Target, DivIVA domain-containing protein from Nonomuraea (possibly one domain of it): MNRFPRVMGMRSGYDPAEVDALIGRIESTLGRGARDVDPVTADDVRRATFRPKRGGYHETAVDFALEAFVVALETQARSPIRLAMTEPTGEMLREEWFEAQAARVERVAFRPGRMGTGYNEDEVDAFLDRIVATLRGTTEYAVTAKEVREARFSTVLLRSGYLISDVDAFLAGISDVLEQRVTSP

Starting binder, a 69-residue minibinder: SLSIFEIPFGIYEAIQAGDAKEFDKYSKMLIAVSDEPEDTKRVLDEIQNPDLTKEEQKQLLIRLLATFL

Co-folded model of the target and the binder:
């Protein structure tokens, strides 16, 4: 199976076996594969090189996907929202950045949990509503970064809930956003 | 069939070429495979903001692709 287009004729691309091996490790690290595979970091992906191979994978297509995998790995290690919006640009963009974060929280979707490994959806949704109101400055009862880090939700059995790892990763990033709101000059 | 990597790369190439037809074609494909089609469409609309540079468009698209991974 080809993940990427192959270059034509005598052109060199990246060795497909090496690219596919790295992507397999990345996918396992992100929780999509066997648990026994060696984890990979975003820096490992940034440093990765591939042998040239005639008829190999299109280099720009691979490079583009690897940039997205770096974002995914750093999101897993930190926060999806933190990676996307870690450094607001300029002071005039700060309020737009916090509104963008609020909109992301409103729109976030989590994968369903399996076999009773999901968080109660109503509890998560109510907490996210408080976070949205905090980011928009529309509440007297703002949620702190500490409260987000310490948030606990009931797990559900025999029914659909939100995948715990998705919720935890998202909230870790939100705690960082809330710290930036309080500590930024 | 196109892989989850080829669809967003098609959007990227359309942005670089200024090809609105190709952008629309691949955008529809991406929305069709998305678990969150409304959010995906909203981000794709934001990517088309004329105030964005091509690099900013690329970075938004990379971040969108990361949500599929």
């Amino acid at each position: 199976m080809n993940r990427f287009p192959r270059v034509m004729g005598m052109r060199s691309g990246y060795d497909p076996a090496e690219v596919d091996a790295l992507i397999g490790r990345i996918e396992s690290t992100l929780g999509r594969g066997a648990r026994d595979v060696d984890p990979v970091t975003a820096d490992d992906v940034r440093r990765a090189t591939f042998r040239p191979k005639r008829g190999g994978y299109h280099e720009t297509a691979v490079d583009f996907a690897l940039e997205a995998f770096v974002v995914a790995l750093e999101t897993q290690a930190r926060s999806p929202i933190r990676l996307a919006m870690t450094e607001p640009t300029g002071e005039m963009l700060r309020e737009e950045w916090f509104e963008a974060q609020a909109a992301r929280v409103e729109r976030v979707a989590f994968r369903p949990g399996r076999m009773g490994t999901g968080y109660n959806e109503d509890e998560v949704d109510a907490f996210l509503d408080r976070i949205v109101a905090t980011l928009r400055g529309t509440t007297e009862y703002a949620v702190t970064a500490k409260e987000v880090r310490e948030a606990r939700f009931s797990t559900v059995l025999l029914r659909s809930g939100y995948l715990i790892s998705d919720v935890d990763a998202f909230l870790a990033g939100i705690s960082d956003v809330l710290e930036q709101r309080v500590t930024s000059p | 069939s196109l892989s989850i990597f080829e669809i967003p790369f098609g959007i990227y190439e359309a942005i670089q070429a200024g090809d609105a037809k190709e952008f629309d074609k691949y955008s529809k494909m991406l929305i069709a495979v998305s678990d969150e089609p409304e959010d995906t469409k909203r981000v794709l609309d934001e990517i088309q903001n004329p105030d964005l540079t091509k690099e900013e468009q690329k970075q938004l698209l990379i971040r969108l692709l990361a949500t599929f991974l």

Structures and binding changes alike come from a structure prediction model's view of the interface; none of them is measured in the lab.

## Variant 1: positions 9, 39, 63 and 66

Combining Phe9 to Asn, Asp39 to Gln, Arg63 to Tyr and Ala66 to Trp in the binder is expected to lower affinity for the target, by a large margin. In the baseline, Phe9 on the first helix packs against the target's His58, Thr60, Ala61 and Phe64, and Ala66 on the last helix sits on the target's Ala68 and Val71. Arg63 only grazes Val71, and Asp39 has no steady contact. The variant yields no reliable pose, so its new contacts cannot be read. A likely factor is the polar Asn replacing a greasy aromatic ring, though the bulky Trp may matter as much. The baseline is unchanged.

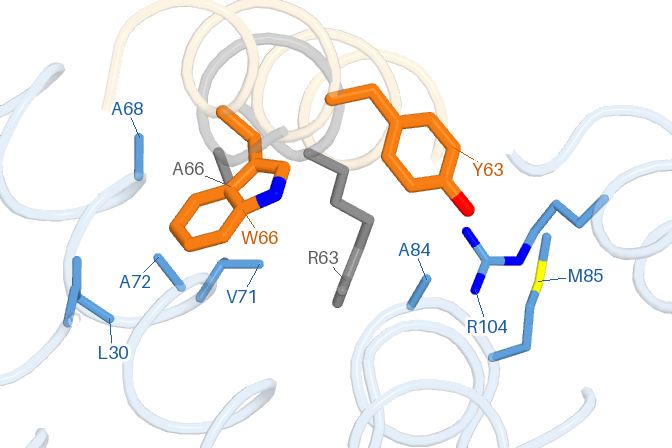
Ala66 to Trp and Arg63 to Tyr near the target's Ala68, Val71 and Ala72, with the old side chains gray, the new ones orange and the target's residues blue. Dashes in these pictures mark polar contacts in a single prediction; the discussion ignores those that don't recur across predictions.

## Variant 2: positions 6, 42 and 65

If you make Glu6 to Asp, Arg42 to Gln and Leu65 to Arg in this binder, predicted binding to the target goes down sharply. Glu6 starts out against the target's Pro5, Arg42 has no steady partner, and Leu65 on the last helix packs on the target's Phe64 and Ala68. The model does not settle on a pose for the variant. Arg65 probably costs the most, since it places a charge where an oily side chain met oily neighbors, but the three mutations are not separated. None is kept.

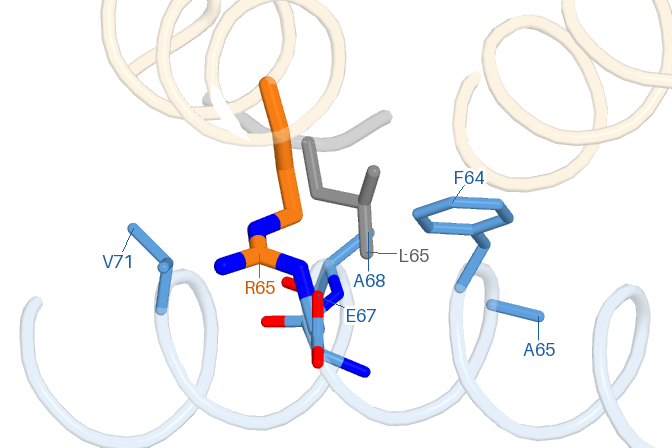
Leu65 to Arg beside the target's Phe64, Ala65, Glu67, Ala68 and Val71.

## Variant 3: positions 12, 39 and 58

Affinity annotation (Tyr12 to Glu, Asp39 to Glu, Lys58 to Leu): large predicted decline from the baseline. Tyr12, on the first helix, packs on the target's Phe64, and Glu12 still does. Position 39 touches nothing steadily before or after. Lys58, on the last helix, forms a salt bridge with the target's Glu67; Leu58 cannot, and only brushes Phe64. Elsewhere, the binder's Phe5 lets go of the target's Arg3 while Phe9 picks up Pro5. The lost charge pair is the clearest likely cause. The baseline stands.

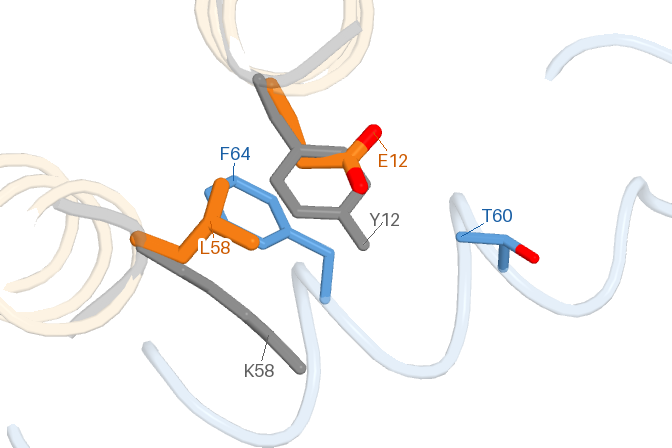
Tyr12 to Glu and Lys58 to Leu, with the target's Thr60 and Phe64.

## Variant 4: positions 3, 12, 39 and 68

The variant with Ser3 to Gln, Tyr12 to Arg, Asp39 to Glu and Phe68 to Leu is predicted to be a much weaker binder than the baseline. Ser3, in the loop before the first helix, hydrogen-bonds to the backbone of the target's Arg3. Tyr12 packs on the target's Phe64, Phe68 lightly touches Arg32, and Asp39 is idle. With no dependable pose for the variant, the fate of these contacts is unknown. A positive charge at position 12, facing an aromatic ring, may contribute, but the result cannot be pinned on one mutation. All four are dropped.

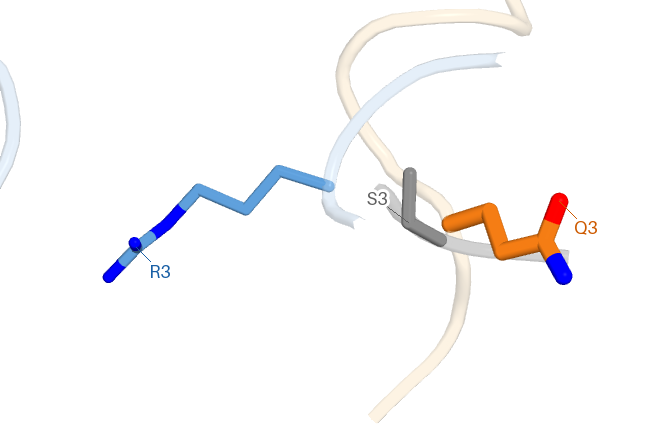
Ser3 to Gln next to the target's Arg3.

## Variant 5: positions 12, 39, 60 and 68

The variant carrying Tyr12 to His, Asp39 to Glu, Leu60 to Ile and Phe68 to Met, set against the baseline, is predicted to be a stronger binder of the target. His12 keeps the packing on the target's Phe64. Positions 39 and 60 lack steady contacts both before and after. Met68 gains a hydrogen bond from its backbone to the target's Arg32, where Phe68 had only a faint touch. The whole pose also shifts, so the gain may owe as much to placement as to any side chain. All four mutations join the baseline.

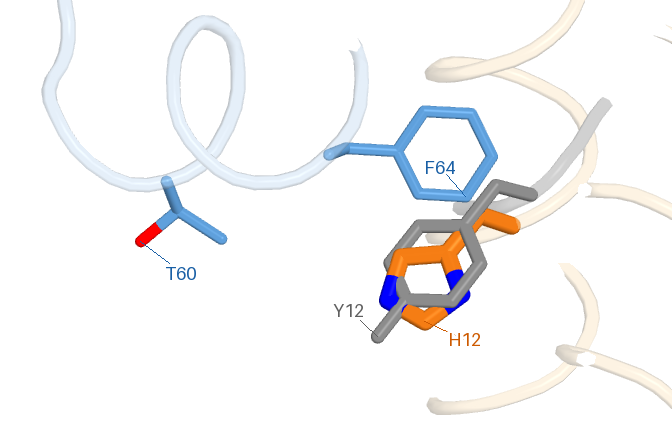
Tyr12 to His, facing the target's Thr60 and Phe64.

## Variant 6: positions 5, 6 and 9

In the variant with Phe5 to Ile, Glu6 to Lys and Phe9 to Leu, recognition of the target is predicted to be poorer than in the baseline. Ile5 keeps the target's Phe4, Ala65 and Phe69 but loses Arg3. Lys6 leaves Pro5 and lightly meets Asn2 and Arg3. Leu9 holds Ala61 and Phe64 and gains Pro5, yet gives up His58 and Thr60. The binder's Ser3 also loses its hydrogen bond to the backbone of Arg3. Smaller, non-aromatic side chains probably fill this surface less well. The baseline carries on as before.

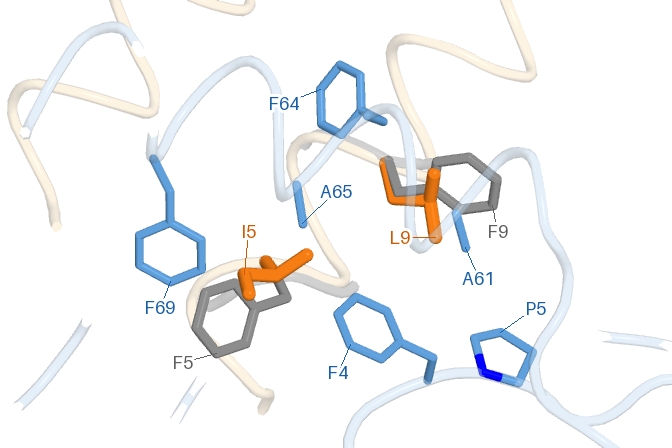
Phe5 to Ile and Phe9 to Leu among the target's Phe4, Pro5, Ala61, Phe64, Ala65 and Phe69.

## Variant 7: positions 5, 6 and 61

Together, Phe5 to Val, Glu6 to Pro and Leu61 to Ala in the binder are expected to lower affinity for the target. Val5 keeps only light touches on the target's Phe4 and Ala65, losing Arg3 and Phe69. Pro6 has no steady contact, whereas Glu6 rested on Pro5. Ala61, on the last helix, still packs on Phe64. In the shifted pose, the binder's Phe9 drops His58, while Pro8 gains Phe64. The shrinkage at position 5 is a plausible reason. These mutations are not carried forward.

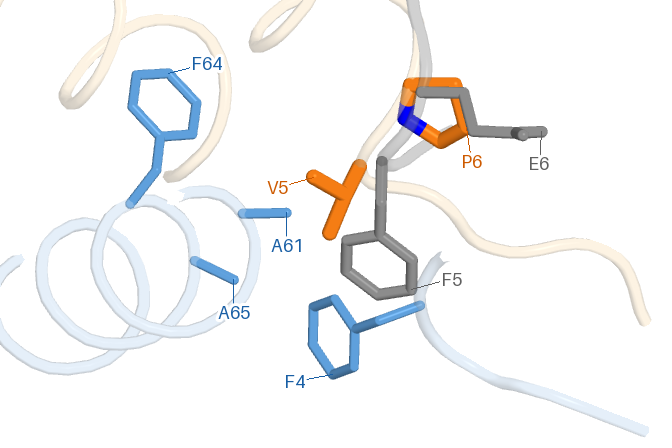
Phe5 to Val and Glu6 to Pro around the target's Phe4, Ala61, Phe64 and Ala65.

## Variant 8: positions 6, 65 and 69

If you make Glu6 to Arg, Leu65 to Tyr and Leu69 to Ala in this binder, predicted binding to the target goes down. Arg6 still packs on the target's Pro5, and Tyr65 keeps Phe64 and Ala68 while adding Ala65. Ala69, at the chain's end, retains its backbone hydrogen bond to Arg32 and its packing on Phe69, but loses Ala68. The binder's Phe5 trades Ala65 for Ile23 as the pose shifts. These modest exchanges do not fully explain the decline. The baseline remains.

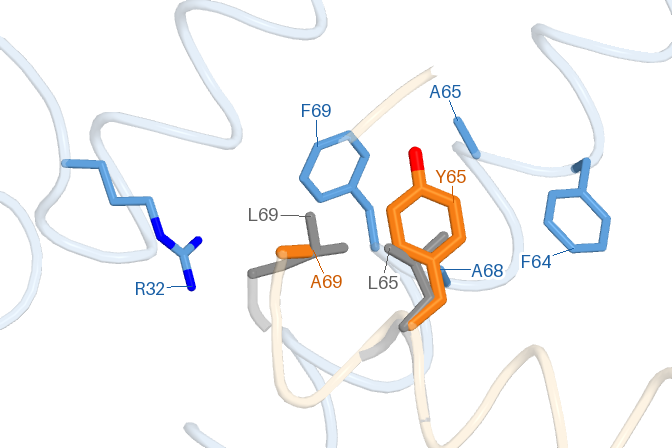
Leu69 to Ala and Leu65 to Tyr by the target's Arg32, Phe64, Ala65, Ala68 and Phe69.

## Variant 9: positions 9, 58 and 66

Affinity annotation (Phe9 to Gln, Lys58 to His, Ala66 to Phe): large predicted decline from the baseline. Phe9 covers the target's His58, Thr60, Ala61 and Phe64. Lys58 packs on Phe64 and pairs with the oppositely charged Glu67, and Ala66 rests on Val71 and Ala72. The variant's pose is too uncertain to show what replaces them. Exchanging the Phe9 ring for a polar chain probably hurts, but the other two mutations may too. Nothing is retained.

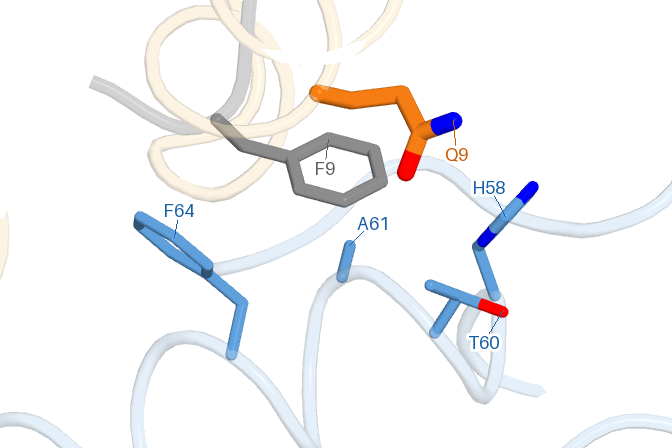
Phe9 to Gln at the target's His58, Thr60, Ala61 and Phe64.

## Variant 10: positions 6, 9 and 69

The variant combining Glu6 to Gln, Phe9 to Thr and Leu69 to Ala is predicted to be a much weaker binder than the baseline. The contacts at stake are Glu6 on the target's Pro5, Phe9 on His58, Thr60, Ala61 and Phe64, and Leu69 on Ala68 and Phe69. No trustworthy pose emerges to show which survive. Thr9 is far smaller than Phe and partly polar, which likely leaves the oily surface poorly covered. The baseline is untouched.

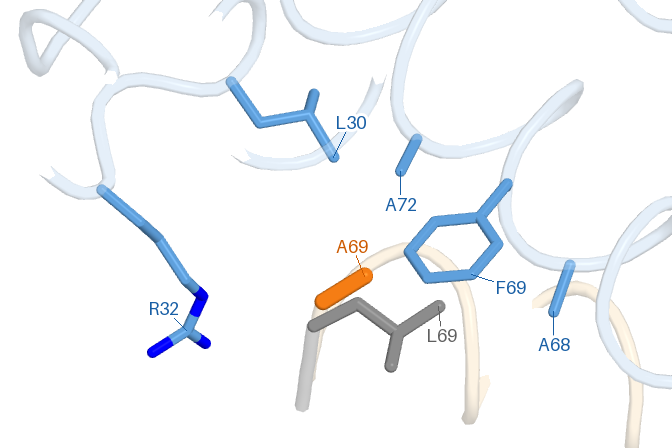
Leu69 to Ala near the target's Leu30, Arg32, Ala68, Phe69 and Ala72.

## Variant 11: positions 8, 43 and 67

The variant bearing Pro8 to Phe, Val43 to Ile and Thr67 to Glu, set against the baseline, is predicted to be a stronger binder of the target. Phe8, on the first helix, packs on the target's Phe64, which Pro8 merely grazed. Ile43, on the third helix, reaches Met115, and Glu67 forms a salt bridge with Arg114; neither position had a steady contact before. The binder's Phe9 gives up Phe64 as the pose shifts. New contacts at all three positions fit the gain, without ranking them. All three mutations enter the baseline.

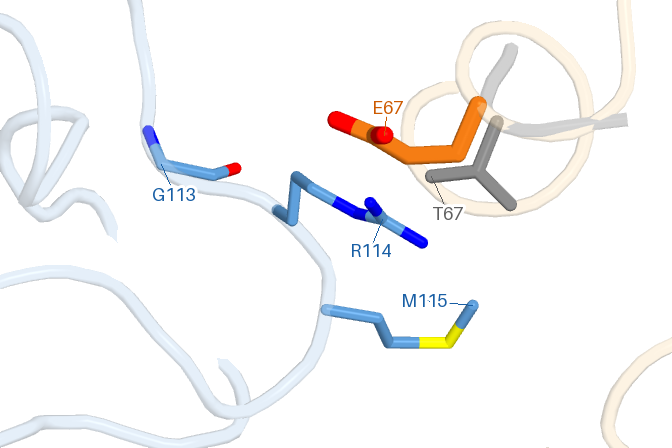
Thr67 to Glu alongside the target's Gly113, Arg114 and Met115.

## Variant 12: positions 8, 46 and 63

In the variant with Phe8 to Leu, Glu46 to Phe and Arg63 to Ser, recognition of the target is predicted to be far poorer than in the baseline. Leu8 still packs on the target's Phe64. Phe46, on the third helix, gains Met115 and Leu158 where Glu46 hardly met Leu157, and position 63 stays without a steady contact. Away from the mutations, the binder's Ser3 loses the target's Arg3 and Glu6 loses Pro5. Those losses may contribute, but the contacts do not account for so large a drop. The mutations are set aside.

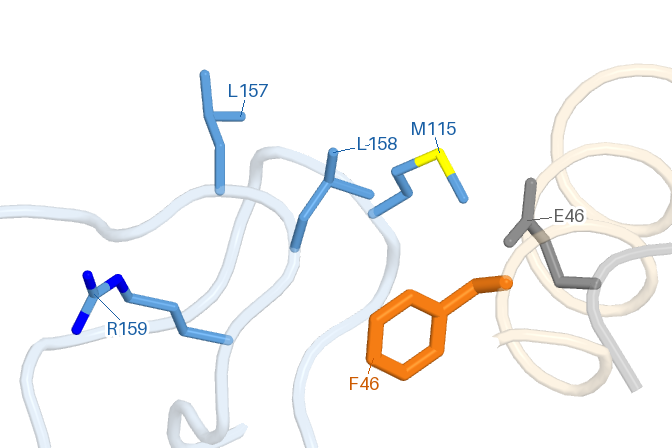
Glu46 to Phe with the target's Met115, Leu157, Leu158 and Arg159.

## Variant 13: positions 56, 59 and 65

Introducing Glu56 to Gln, Gln59 to Phe and Leu65 to Phe in the binder is expected to raise affinity for the target. All three lie on the last helix. Gln56, previously without a steady contact, hydrogen-bonds to the target's Arg94 and Gln180 and packs on Trp97. Phe59 packs on Glu96, Trp97 and Ala100, where Gln59 barely met Glu67. Phe65 keeps Phe64 and Ala68 and adds Ala65. The pose shifts, and the binder's Phe9, Ile60 and Ile62 gain contacts too. Larger aromatic side chains probably bury more oily surface. All three mutations become part of the baseline.

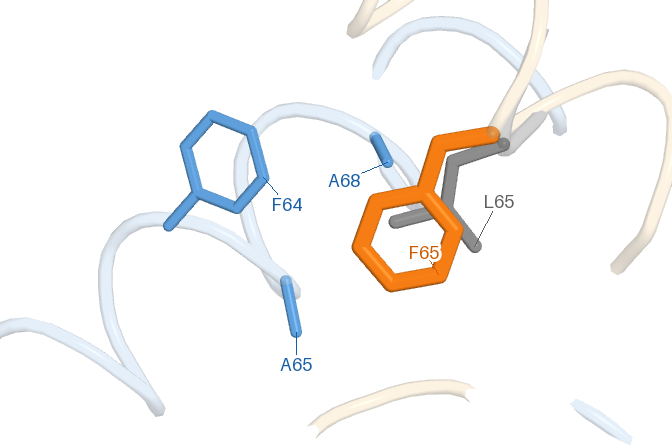
Leu65 to Phe against the target's Phe64, Ala65 and Ala68.

## Variant 14: positions 42, 56, 59 and 67

If you make Arg42 to Glu, Gln56 to Glu, Phe59 to Gln and Glu67 to Pro in this binder, predicted binding to the target goes down sharply. Arg42's packing on the target's Pro88 disappears, as do Gln56's contacts with Arg94, Trp97 and Gln180. Gln59 returns to a faint touch on Glu67. Pro67 has no steady contact, whereas Glu67 in the baseline pairs with Arg82 and packs on Ser79. Losing so many contacts at once plausibly explains the drop, with no single culprit. The baseline holds.

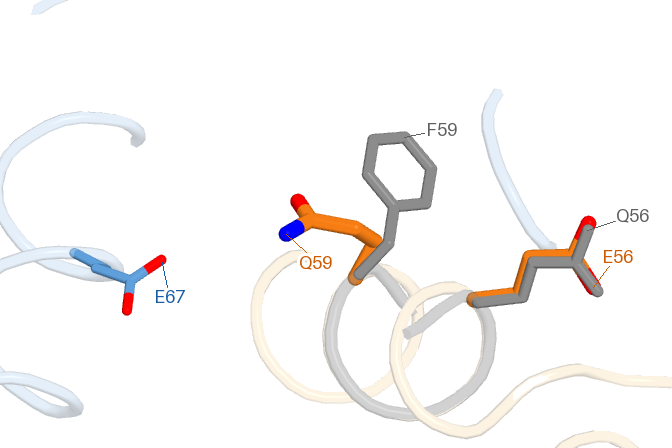
Phe59 to Gln and Gln56 to Glu, with the target's Glu67.

## Variant 15: positions 6, 12, 39 and 67

Affinity annotation (Glu6 to Leu, His12 to Val, Glu39 to Tyr, Glu67 to Trp): predicted decline from the baseline. Leu6 keeps the target's Phe4 and Pro5, and Val12 keeps Phe64. Tyr39 gains Glu87 and Pro88, including a hydrogen bond to the backbone of Pro88. Trp67, however, swaps Ser79 and the salt bridge to Arg82 for packing on Glu87. An uncharged ring cannot replace that charge pair, a likely part of the cost. None of the four is adopted.

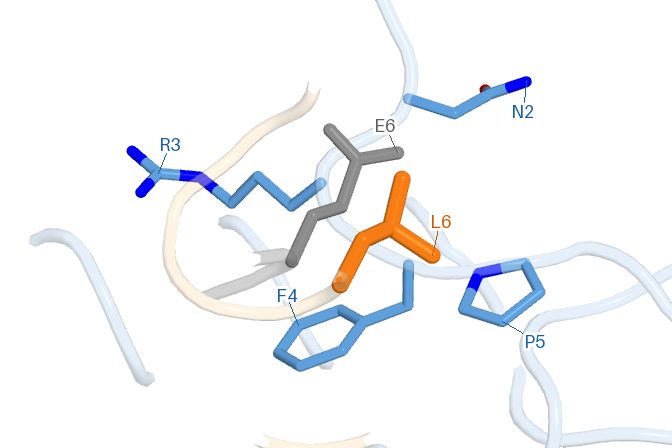
Glu6 to Leu beside the target's Asn2, Arg3, Phe4 and Pro5.

## Variant 16: positions 8, 42 and 59

The variant with Phe8 to Asn, Arg42 to Lys and Phe59 to Met is predicted to be a weaker binder than the baseline. Asn8 grazes the target's Phe64 just as Phe8 does in this baseline. Lys42 loses Pro88, and Met59 loses Glu96, Trp97 and Ala100. Nearby, the binder's Gln56 loses Trp97 and Gln180, and Ile60 loses Leu93. The missing aromatic ring at position 59 probably weakens this end of the interface. The baseline does not change.

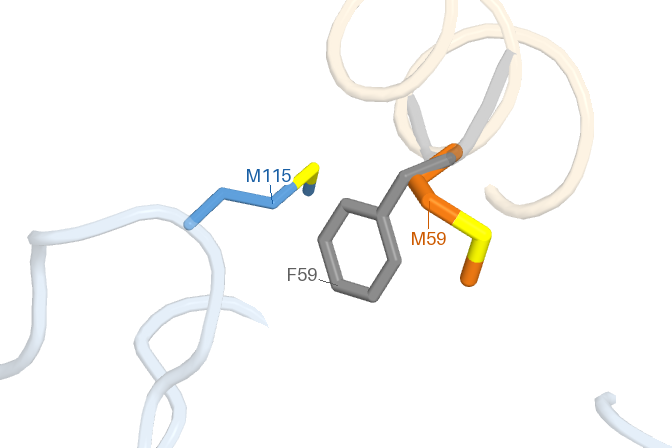
Phe59 to Met, with the target's Met115.

## Variant 17: positions 8, 42 and 66

The variant containing Phe8 to Leu, Arg42 to Val and Ala66 to Arg, set against the baseline, is predicted to be a much weaker binder of the target. Leu8 still grazes the target's Phe64, and Val42 still packs on Pro88. Arg66 keeps Val71 and Ala72 and adds hydrogen bonds to Thr75 and the backbone of Ala77, but loses Ala68. The binder's Glu67 also loses its salt bridge to Arg82. A large charged chain in place of a small oily one may disturb its surroundings. The mutations are not kept.

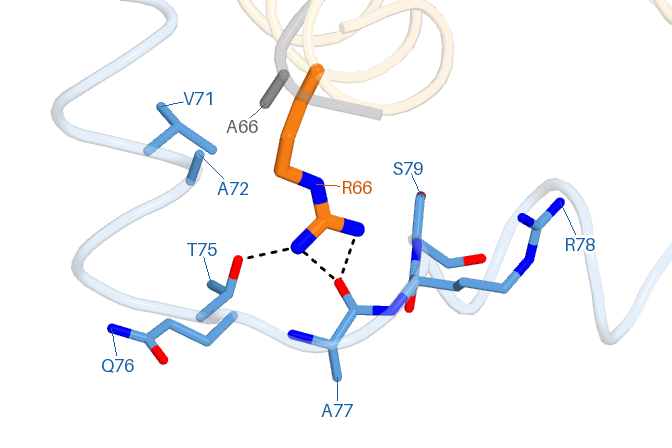
Ala66 to Arg near the target's Val71, Ala72, Thr75, Gln76, Ala77, Arg78 and Ser79.

## Final design

The best design overall is the baseline completed by Glu56 to Gln, Gln59 to Phe and Leu65 to Phe, with the mutations carried forward earlier. It is predicted to bind far more strongly than the starting binder: SLSIFEIFFGIHEAIQAGDAKEFDKYSKMLIAVSDEPEETKRILDEIQNPDLTKEQQKFILIRLFAEML

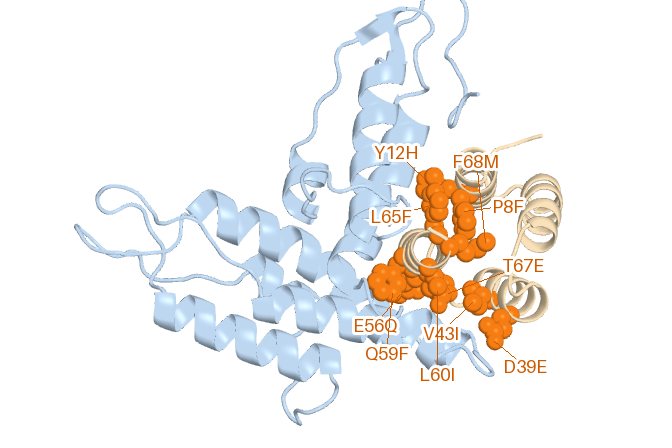
The whole final complex, with the target pale blue, the binder pale orange and the side chains that differ from the start as orange spheres.

## What this target wants from a binder

The predictions favor an oily, largely aromatic face against the target's Phe64, Ala65 and Ala68. Phe5 and Phe9 on the first helix and Phe65 on the last supply much of it. Every replacement tried at 5 or 9 belongs to a weaker variant, though always in company. Position 12 does best with His; the variants placing Glu or Arg there fall far behind. Position 66 favors small Ala, since Trp, Phe and Arg all appear in much weaker variants.

Around this face, charge and polarity need matching partners. Lys58 suits the target's Glu67, Glu67 of the binder suits Arg82, and Gln56 suits Arg94 and Gln180. Phe59 adds an aromatic contact with Trp97, which neither Gln nor Met retains. Arg42 and Glu6 are also best left alone, although their separate effects are unknown.

What to avoid is polar or charged side chains facing the oily patch, bulk at position 66 and broken charge pairs. New contacts alone are no guarantee: several variants gain some and are still predicted to bind less well.